How does a protein grip a surface where small hydrophobic side chains lie among carboxylates and exposed backbone? It has to cover the nonpolar groups while finding partners for any polar ones it takes out of water. That is the problem posed by the strands and loops of this site on the lipoyl-binding domain of the dihydrolipoyllysine-residue acetyltransferase component of the Rhizobium meliloti pyruvate dehydrogenase complex.

Target sequence: PINITMPALSPTMEEGNLAKWLVKEGDKVKSGDVIAEIETDKATMEVEAVDEGTVAKIVVPAGTEGVKVNALIAVLA

Starting binder: SEERKYEEYEYLFERYGKDDSEARQYFYIYRRLYEKLLEIEKKGEKKEDKKKELIFKMSLMREVLFPLFEEIIKRRLASQ

This is the structural model for those sequences.
């Protein structure tokens, strides 16, 4: 299993909002596929899958605010 | 220029970061922003506000990427 964590989208970011998931549990993803939108006080950015796999679990649901950098947000299998 | 900066960070990524999962995550975000900028410029579109937004986001990602590359390089040197 591959852990997907909340990235730091600016040098001062401590937390961000999981604005949207573009994938769901059971979806197959490849490196470079956009999987989520993360919102911070500075910007909203798209986050891509780094590795291929199947989305095993969405740990942090869309709409969750205050998600810490490096928190587990999804798992690929 | 944004192109020159991108080429520098691409070099660092290819040489030091491609086997580091965190570096891949952050560089892929940066690469996608740059690809969007190139697409606007290639099509000759006038989306100046969007271009400024992309350039700002790219600068944020460079500020995240640079210390990550520094750390990776330090670890590699320490293992020699």
């Amino acid at each position: 299993p591959i852990n997907i964590t909340m990235p730091a989208l600016s040098p001062t970011m401590e937390e961000g909002n999981l604005a949207k998931w573009l994938v769901k549990e059971g979806d197959k993803v490849k490196s470079g596929d956009v999987i989520a939108e993360i919102e911070t006080d500075k910007a909203t950015m798209e986050v891509e899958a780094v590795d291929e796999g199947t989305v095993a679990k969405i740990v942090v649901p869309a709409g969750t605010e205050g998600v810490k950098v490096n928190a587990l947000i999804a798992v690929l299998a | 220029s944004e192109e020159r900066k991108y080429e520098e960070y691409e070099y660092l990524f290819e040489r030091y970061g491609k086997d580091d999962s965190e570096a891949r995550q952050y560089f892929y975000i940066y690469r996608r922003l740059y690809e969007k900028l190139l697409e606007i410029e290639k099509k000759g579109e006038k989306k100046e506000d969007k271009k400024k937004e992309l350039i700002f986001k790219m600068s944020l990602m460079r500020e995240v990427l640079f210390p990550l590359f520094e750390e990776i390089i330090k670890r590699r040197l320490a293992s020699q």

The binder is an 80-residue minibinder that meets the target with its second and third helices. All structures and outcomes here are computed, with each effect judged from a predicted interface and none measured. Every candidate is made by mutating the incumbent, the best binder so far.

## Candidate 1: R32E/K57A

Problem: What happens when R32E/K57A reverses a charge on helix 2 and removes one from helix 3?

Solution: The candidate is predicted to bind far worse. In the incumbent, Arg32 forms salt bridges with target Glu46 and Glu48, while Lys57 hydrogen-bonds to the backbone of target Thr44. The mutant cannot be placed reliably. Repulsion between carboxylates is a likely contributor, but the two mutations cannot be judged separately.

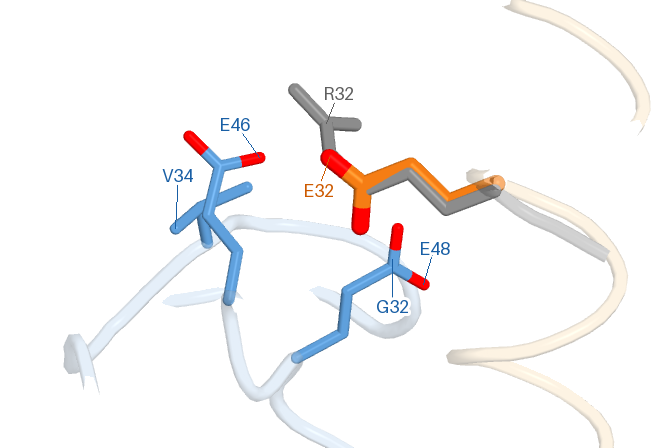
R32E is laid onto the incumbent's pose, with the old side chain gray, the new one orange, and target residues, including Val34, Glu46 and Glu48, blue. In every panel, a dashed line is a polar contact in that particular model; a bond that most other predictions lack is treated as absent in the text.

## Candidate 2: L60R

Problem: How does L60R, which adds a positive charge to helix 3, fare?

Solution: The calculation strongly disfavors it. Binder Leu60 rests against target Ser10, Lys42 and Met45, whereas arginine yields no dependable arrangement of the complex. A long cation may be hard to accommodate between a methionine and another positive charge.

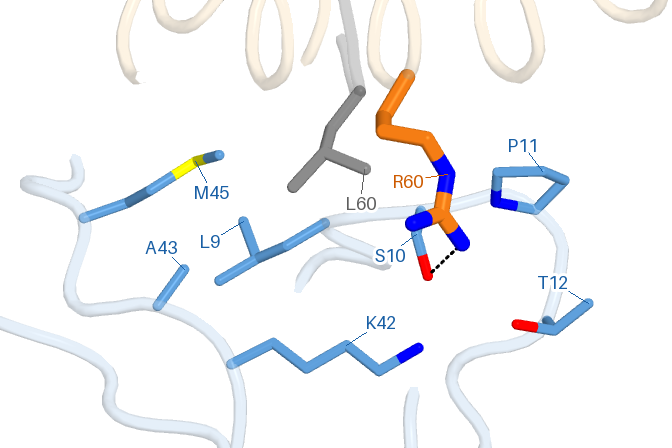
L60R is shown with target residues including Ser10, Lys42 and Met45.

## Candidate 3: K57M

Problem: K57M keeps a long, flexible side chain on helix 3 but removes its charge. What follows?

Solution: Predicted binding is worse. Methionine preserves the lysine's contacts with target Ala43 and Met45, but its side chain cannot donate a hydrogen bond to the Thr44 backbone, which plausibly explains the cost. Packing also shifts: binder Leu33 reaches target Met45, while binder Leu60 loses Met45 and Lys42.

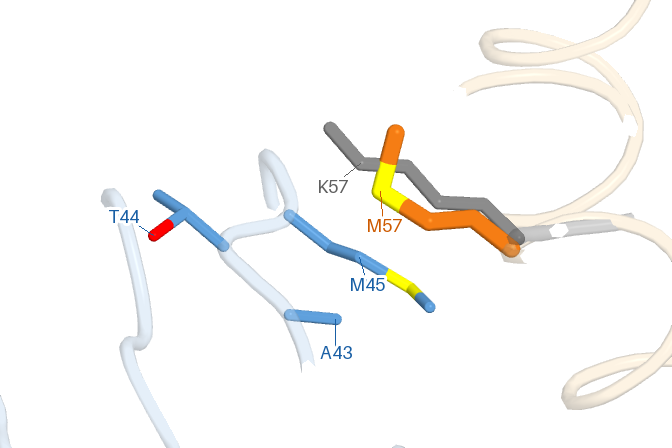
K57M appears beside target Ala43, Thr44 and Met45.

## Candidate 4: R24L/R31K

Problem: What comes of replacing two helix 2 arginines through R24L/R31K?

Solution: This pair is disfavored by the calculation. Binder Leu24 still meets target Val50 but gives up the salt bridge to Asp51, and binder Lys31 lacks the arginine's faint contact with target Glu48. Neighboring contacts are both gained and lost. The missing charge pair is a reasonable suspect, though neither mutation is tested alone.

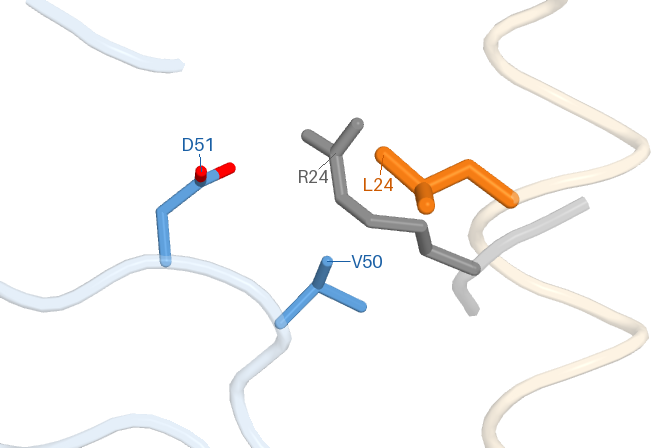
R24L is drawn with target Val50 and Asp51.

## Candidate 5: M61Y

Problem: What does an aromatic ring do on helix 3, in M61Y?

Solution: It makes predicted binding far worse. Binder Met61 nestles against target Leu9 and Met45, and with tyrosine no trustworthy binding mode emerges. A flexible thioether can probably adapt to this nonpolar spot in a way that a rigid, hydroxyl-tipped ring cannot.

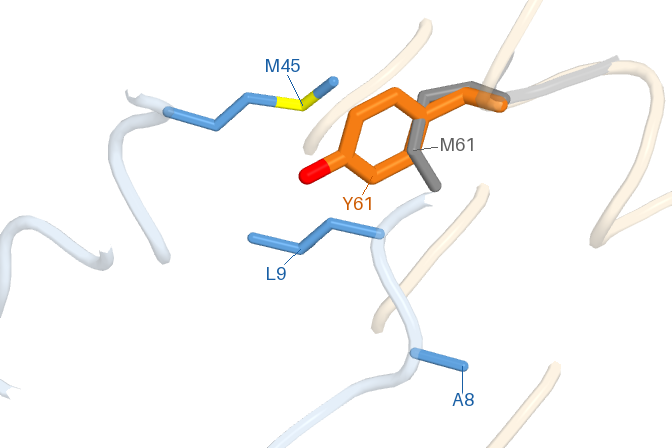
M61Y is overlaid on the incumbent's pose near target Ala8, Leu9 and Met45.

## Candidate 6: S21Y

Problem: And what does tyrosine do on helix 2, in S21Y?

Solution: Here the candidate is predicted to bind better. Binder Ser21 only grazes target Val50, while tyrosine lies against it, and binder Val64 gains contact with target Ala8. The larger side chain presumably covers nonpolar surface beyond serine's reach. S21Y is carried forward in a new incumbent.

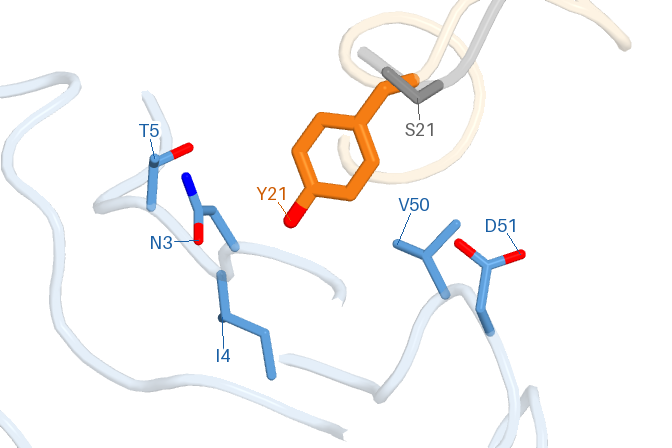
S21Y is shown with target residues including Thr5, Val50 and Asp51.

## Candidate 7: K36R/K57L

Problem: How does the binder respond to K36R/K57L, which replaces a lysine on each interface helix?

Solution: It is strongly disfavored by the calculation. The incumbent's Lys36 pairs with target Glu46, and its Lys57 bonds to the target's Thr44 backbone. The mutant's placement is uncertain. Arginine could in principle keep the salt bridge, while leucine cannot supply the hydrogen bond, but the share due to each is unknown.

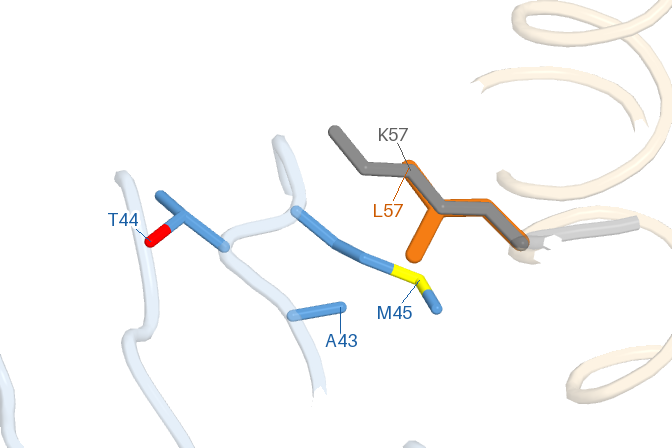
K57L is superimposed on the incumbent's pose beside target Ala43, Thr44 and Met45.

## Candidate 8: Q25G/F56L

Problem: Q25G/F56L removes a side chain from helix 2 and shrinks one on helix 3. Which way does the prediction go?

Solution: The mutant is predicted to bind worse. Binder Gln25 hydrogen-bonds to the target's Thr5 backbone and touches Pro7 and Val50; glycine retains only a trace of the Val50 contact. Binder position 56 merely brushes target Lys42 either way. Among other shifts, binder Arg31 loses a salt bridge to target Glu48. Glycine, which also tends to destabilize helices, seems the likelier cause, although it is not isolated.

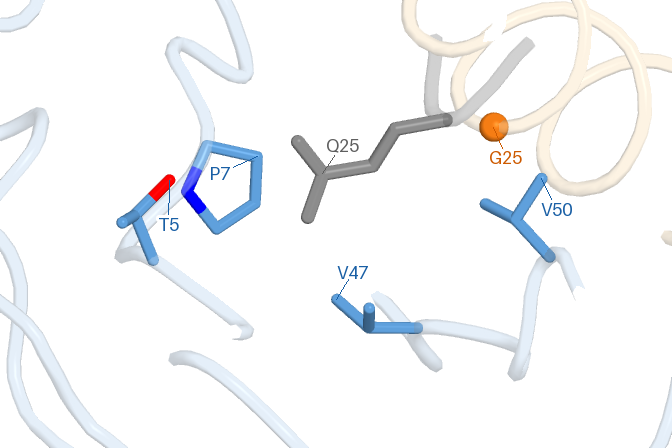
Q25G appears with target Thr5, Pro7, Val47 and Val50.

## Candidate 9: R15K

Problem: What is the effect of R15K, an exchange of cations on helix 1?

Solution: Predicted binding is essentially unchanged. Neither side chain keeps contact with the target, and the charge is conserved. The incumbent retains Arg15.

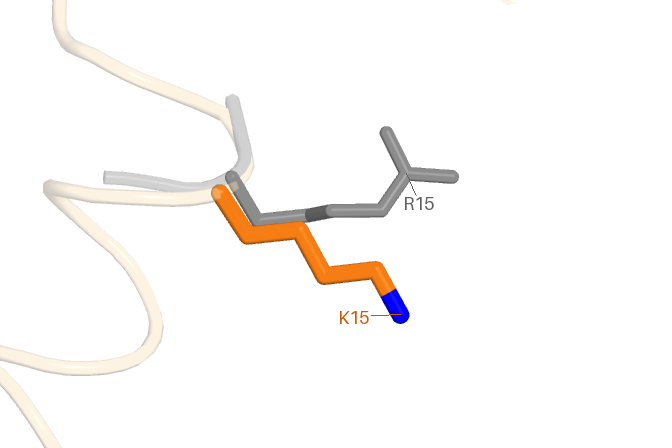
R15K is shown with no target residue close enough to draw.

## Candidate 10: R32N/K57D

Problem: What if R32N/K57D puts a neutral amide on helix 2 and an acid on helix 3?

Solution: Far worse binding is predicted, with no convincing geometry for the complex. Asparagine cannot reproduce binder Arg32's salt bridges to the target glutamates, and aspartate cannot donate binder Lys57's hydrogen bond. As with candidate 1, either loss or both could be responsible.

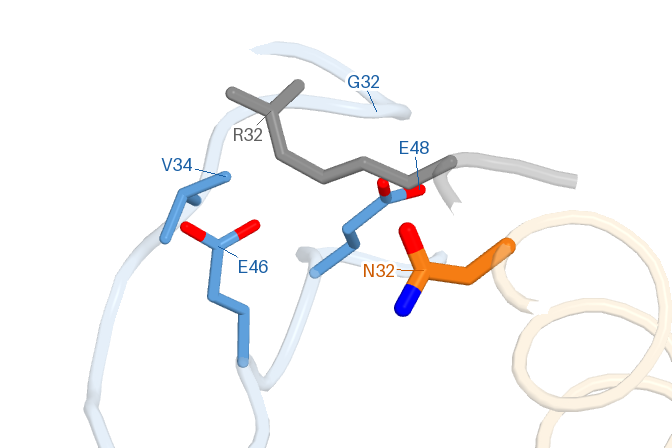
R32N is drawn with target Gly32, Val34, Glu46 and Glu48.

## Candidate 11: Y28F/L68V

Problem: Y28F/L68V removes a hydroxyl on helix 2 and shortens a side chain on helix 3. What results?

Solution: The calculation favors the pair, and both mutations join the incumbent. Binder Phe28 keeps the tyrosine's contact with target Val50 and also leans on Glu48. Binder position 68 has no lasting target contact before or after, and binder Leu60 loses touch with target Lys42. Better seating of the ring may explain the gain, but an indirect effect of L68V remains possible.

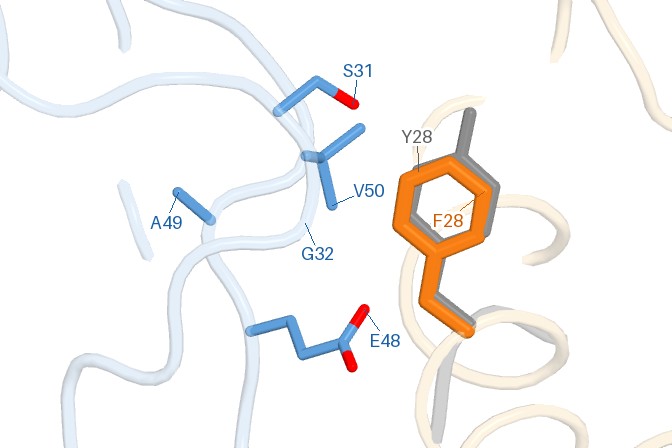
Y28F is shown with target residues including Glu48, Ala49 and Val50.

## Candidate 12: Y26M

Problem: What happens when Y26M trades a helix 2 ring for a flexible chain?

Solution: The candidate is predicted to bind better and becomes the incumbent. Binder Tyr26 contacts target Pro7 and Ala8 and hydrogen-bonds to the Ala8 backbone. Methionine keeps only the packing against Ala8, and binder Ile29 loses target Pro7 as well. These contacts do not explain the improvement.

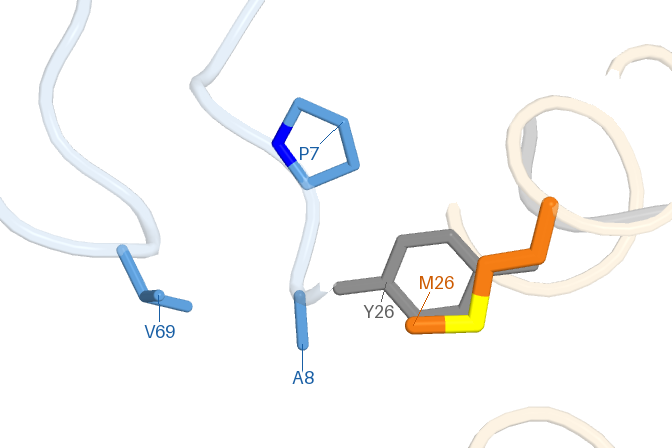
Y26M appears beside target Pro7, Ala8 and Val69.

## Candidate 13: S79A

Problem: How does S79A, near the end of helix 3, compare?

Solution: The calculation is about indifferent to it. Alanine generally suits helices, but neither residue engages the target steadily here. Ser79 stays in the incumbent.

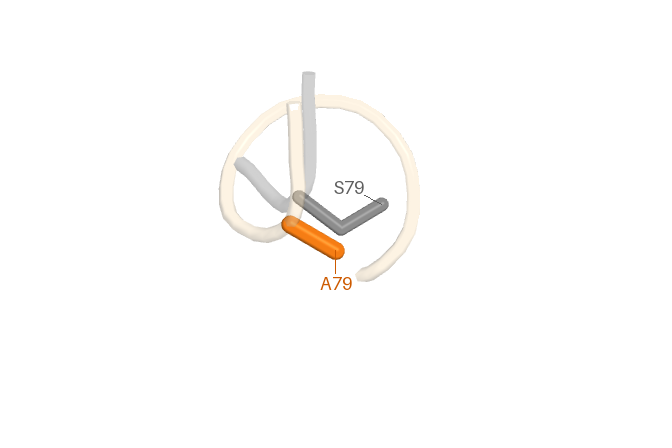
S79A is pictured without target residues, as none is near enough.

## Candidate 14: M61Q

Problem: M61Q places an amide of roughly methionine's size on helix 3. What is the outcome?

Solution: Binding is predicted to be worse. Binder Gln61 holds on to target Met45 but loses Leu9. Taken with the tyrosine result, this suggests that the position needs nonpolar character as well as a slim, adaptable shape.

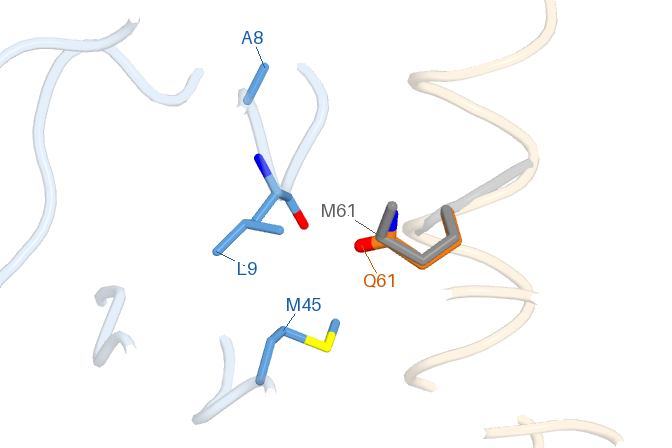
M61Q is drawn with target Ala8, Leu9 and Met45.

## Candidate 15: I29F

Problem: What does a larger hydrophobic residue, I29F, do in the middle of helix 2?

Solution: It is heavily disfavored by the calculation. Binder Ile29 fits against target Met45 and Val47, at the heart of the interface, and the phenylalanine mutant has no well-defined docking position. The ring may be too bulky to let the helix settle against the strand.

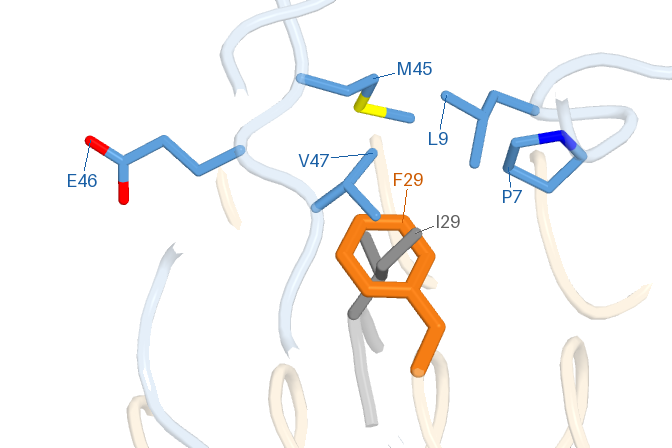
I29F is shown with target residues including Pro7, Met45 and Val47.

## Candidate 16: L60F

Problem: How does phenylalanine fare on helix 3, in L60F?

Solution: This candidate is predicted to bind worse. The incumbent's Leu60 touches target Ser10 and Met45. The ring keeps Ser10 and reaches Pro11 and Lys42, but leaves Met45. Contact with those loops apparently cannot replace leucine's fit against the methionine, and the arginine result is consistent with a preference for a compact aliphatic group.

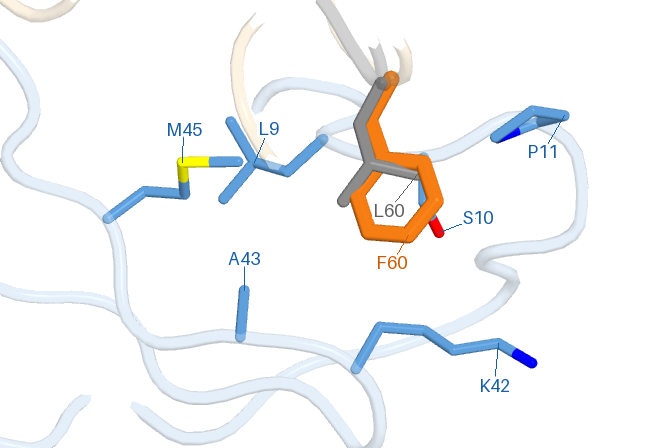
L60F appears among target residues including Ser10, Pro11, Lys42 and Met45.

## Candidate 17: F56D

Problem: What follows when F56D swaps a helix 3 ring for a carboxylate?

Solution: The prediction hardly moves, so the incumbent stands. By now binder Phe56 lies against target Lys42, while aspartate makes no persistent contact despite its complementary charge. The ring's contact therefore seems to contribute little.

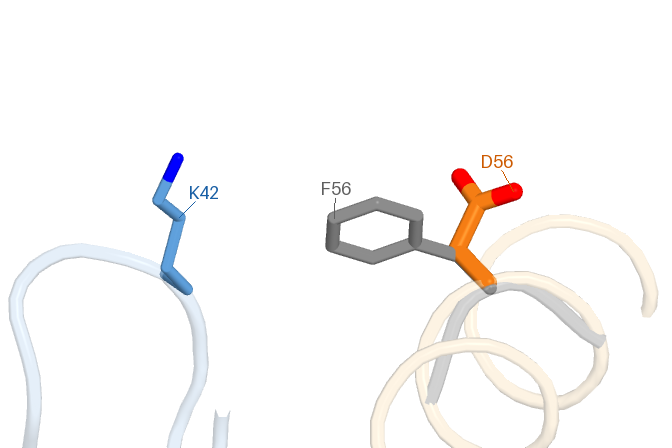
F56D is shown with target Lys42.

## Candidate 18: Q25F

Problem: What comes of Q25F, which replaces a helix 2 amide with a ring?

Solution: The calculation disfavors it. Binder Phe25 keeps target Pro7 and Val50 and adds Val47, but the hydrogen bond to the Thr5 backbone disappears. Binder Tyr21 loses its own bond to that backbone too. Along with the glycine candidate, this suggests that polar pairing matters here beyond simply filling space.

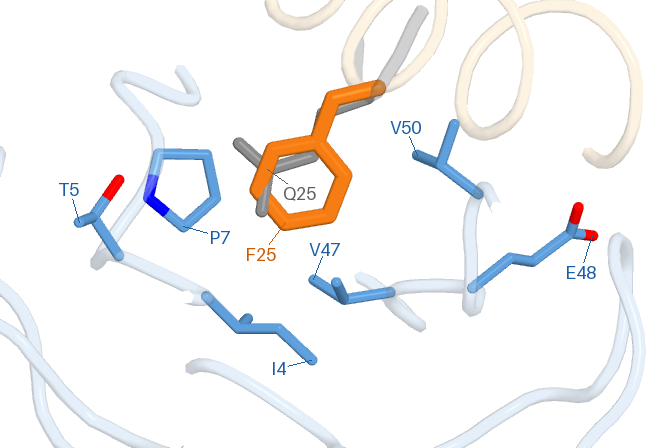
Q25F is drawn with target residues including Thr5, Pro7, Val47 and Val50.

## Candidate 19: L38E

Problem: What does L38E, a new negative charge on helix 2, do?

Solution: It leaves predicted binding about the same and is not carried forward. Neither leucine nor glutamate makes sustained contact with the target, which probably explains why the charge is tolerated.

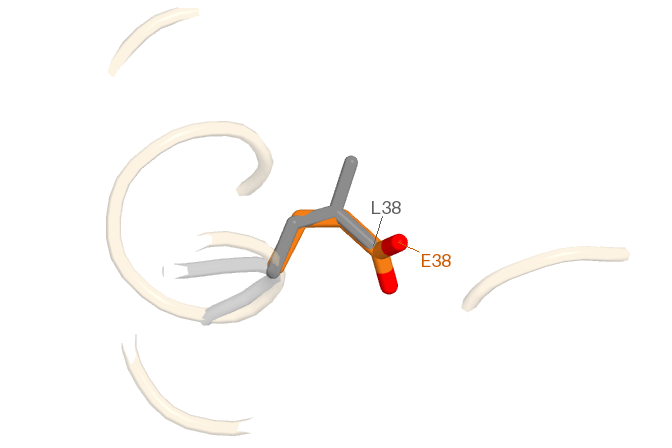
L38E is shown with no target residue within drawing range.

## What the target asks of a binder

The best design is candidate 12, which carries S21Y/Y26M/Y28F/L68V and is predicted to bind far better than the start, with a confidently modelled interface.

Final binder: SEERKYEEYEYLFERYGKDDYEARQMFFIYRRLYEKLLEIEKKGEKKEDKKKELIFKMSLMREVLFPVFEEIIKRRLASQ

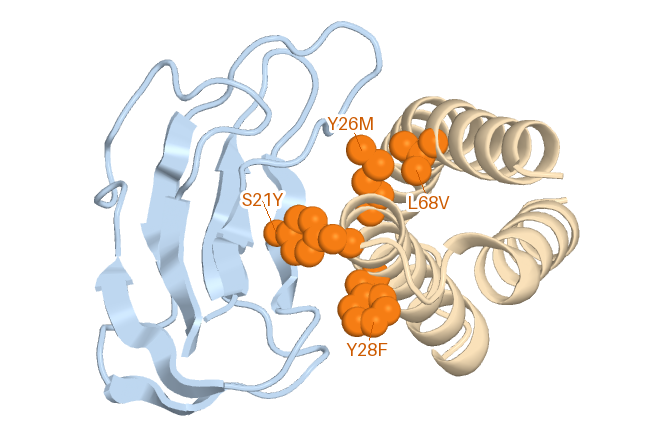
The whole final complex shows the target in pale blue and the binder in pale orange, with side chains that differ from the start as orange spheres.

At the center, the predictions favor moderately sized nonpolar side chains. Binder Ile29, Leu60 and Met61 surround target Met45, with Ile29 also reaching target Val47 and Met61 reaching target Leu9. Toward one edge, rings suit the surface around target Val50: binder Tyr21 is favored on its own, and Phe28 in company with L68V. Along the target loop from Ala8 to Pro11, binder Met26 is preferred to tyrosine, while binder Glu63 and Val64 make contacts whose importance is untested.

Around this core, the predictions favor hydrogen-bonding partners for exposed backbone, with binder Gln25 and Tyr21 meeting target Thr5 and binder Lys57 meeting target Thr44. They also appear to favor cations opposite the acids. In the final model, binder Arg24 pairs with target Asp51, binder Arg31 and Arg32 with target Glu48, and binder Lys36 with target Glu46, though these positions are tested only in double mutations.

The changes to avoid, by these predictions, are aromatic bulk at binder positions 29, 60 and 61, charged or polar replacements at 60 and 61, and nonpolar replacements at 25 and 57 that keep the packing but give up the hydrogen bond to the target's backbone.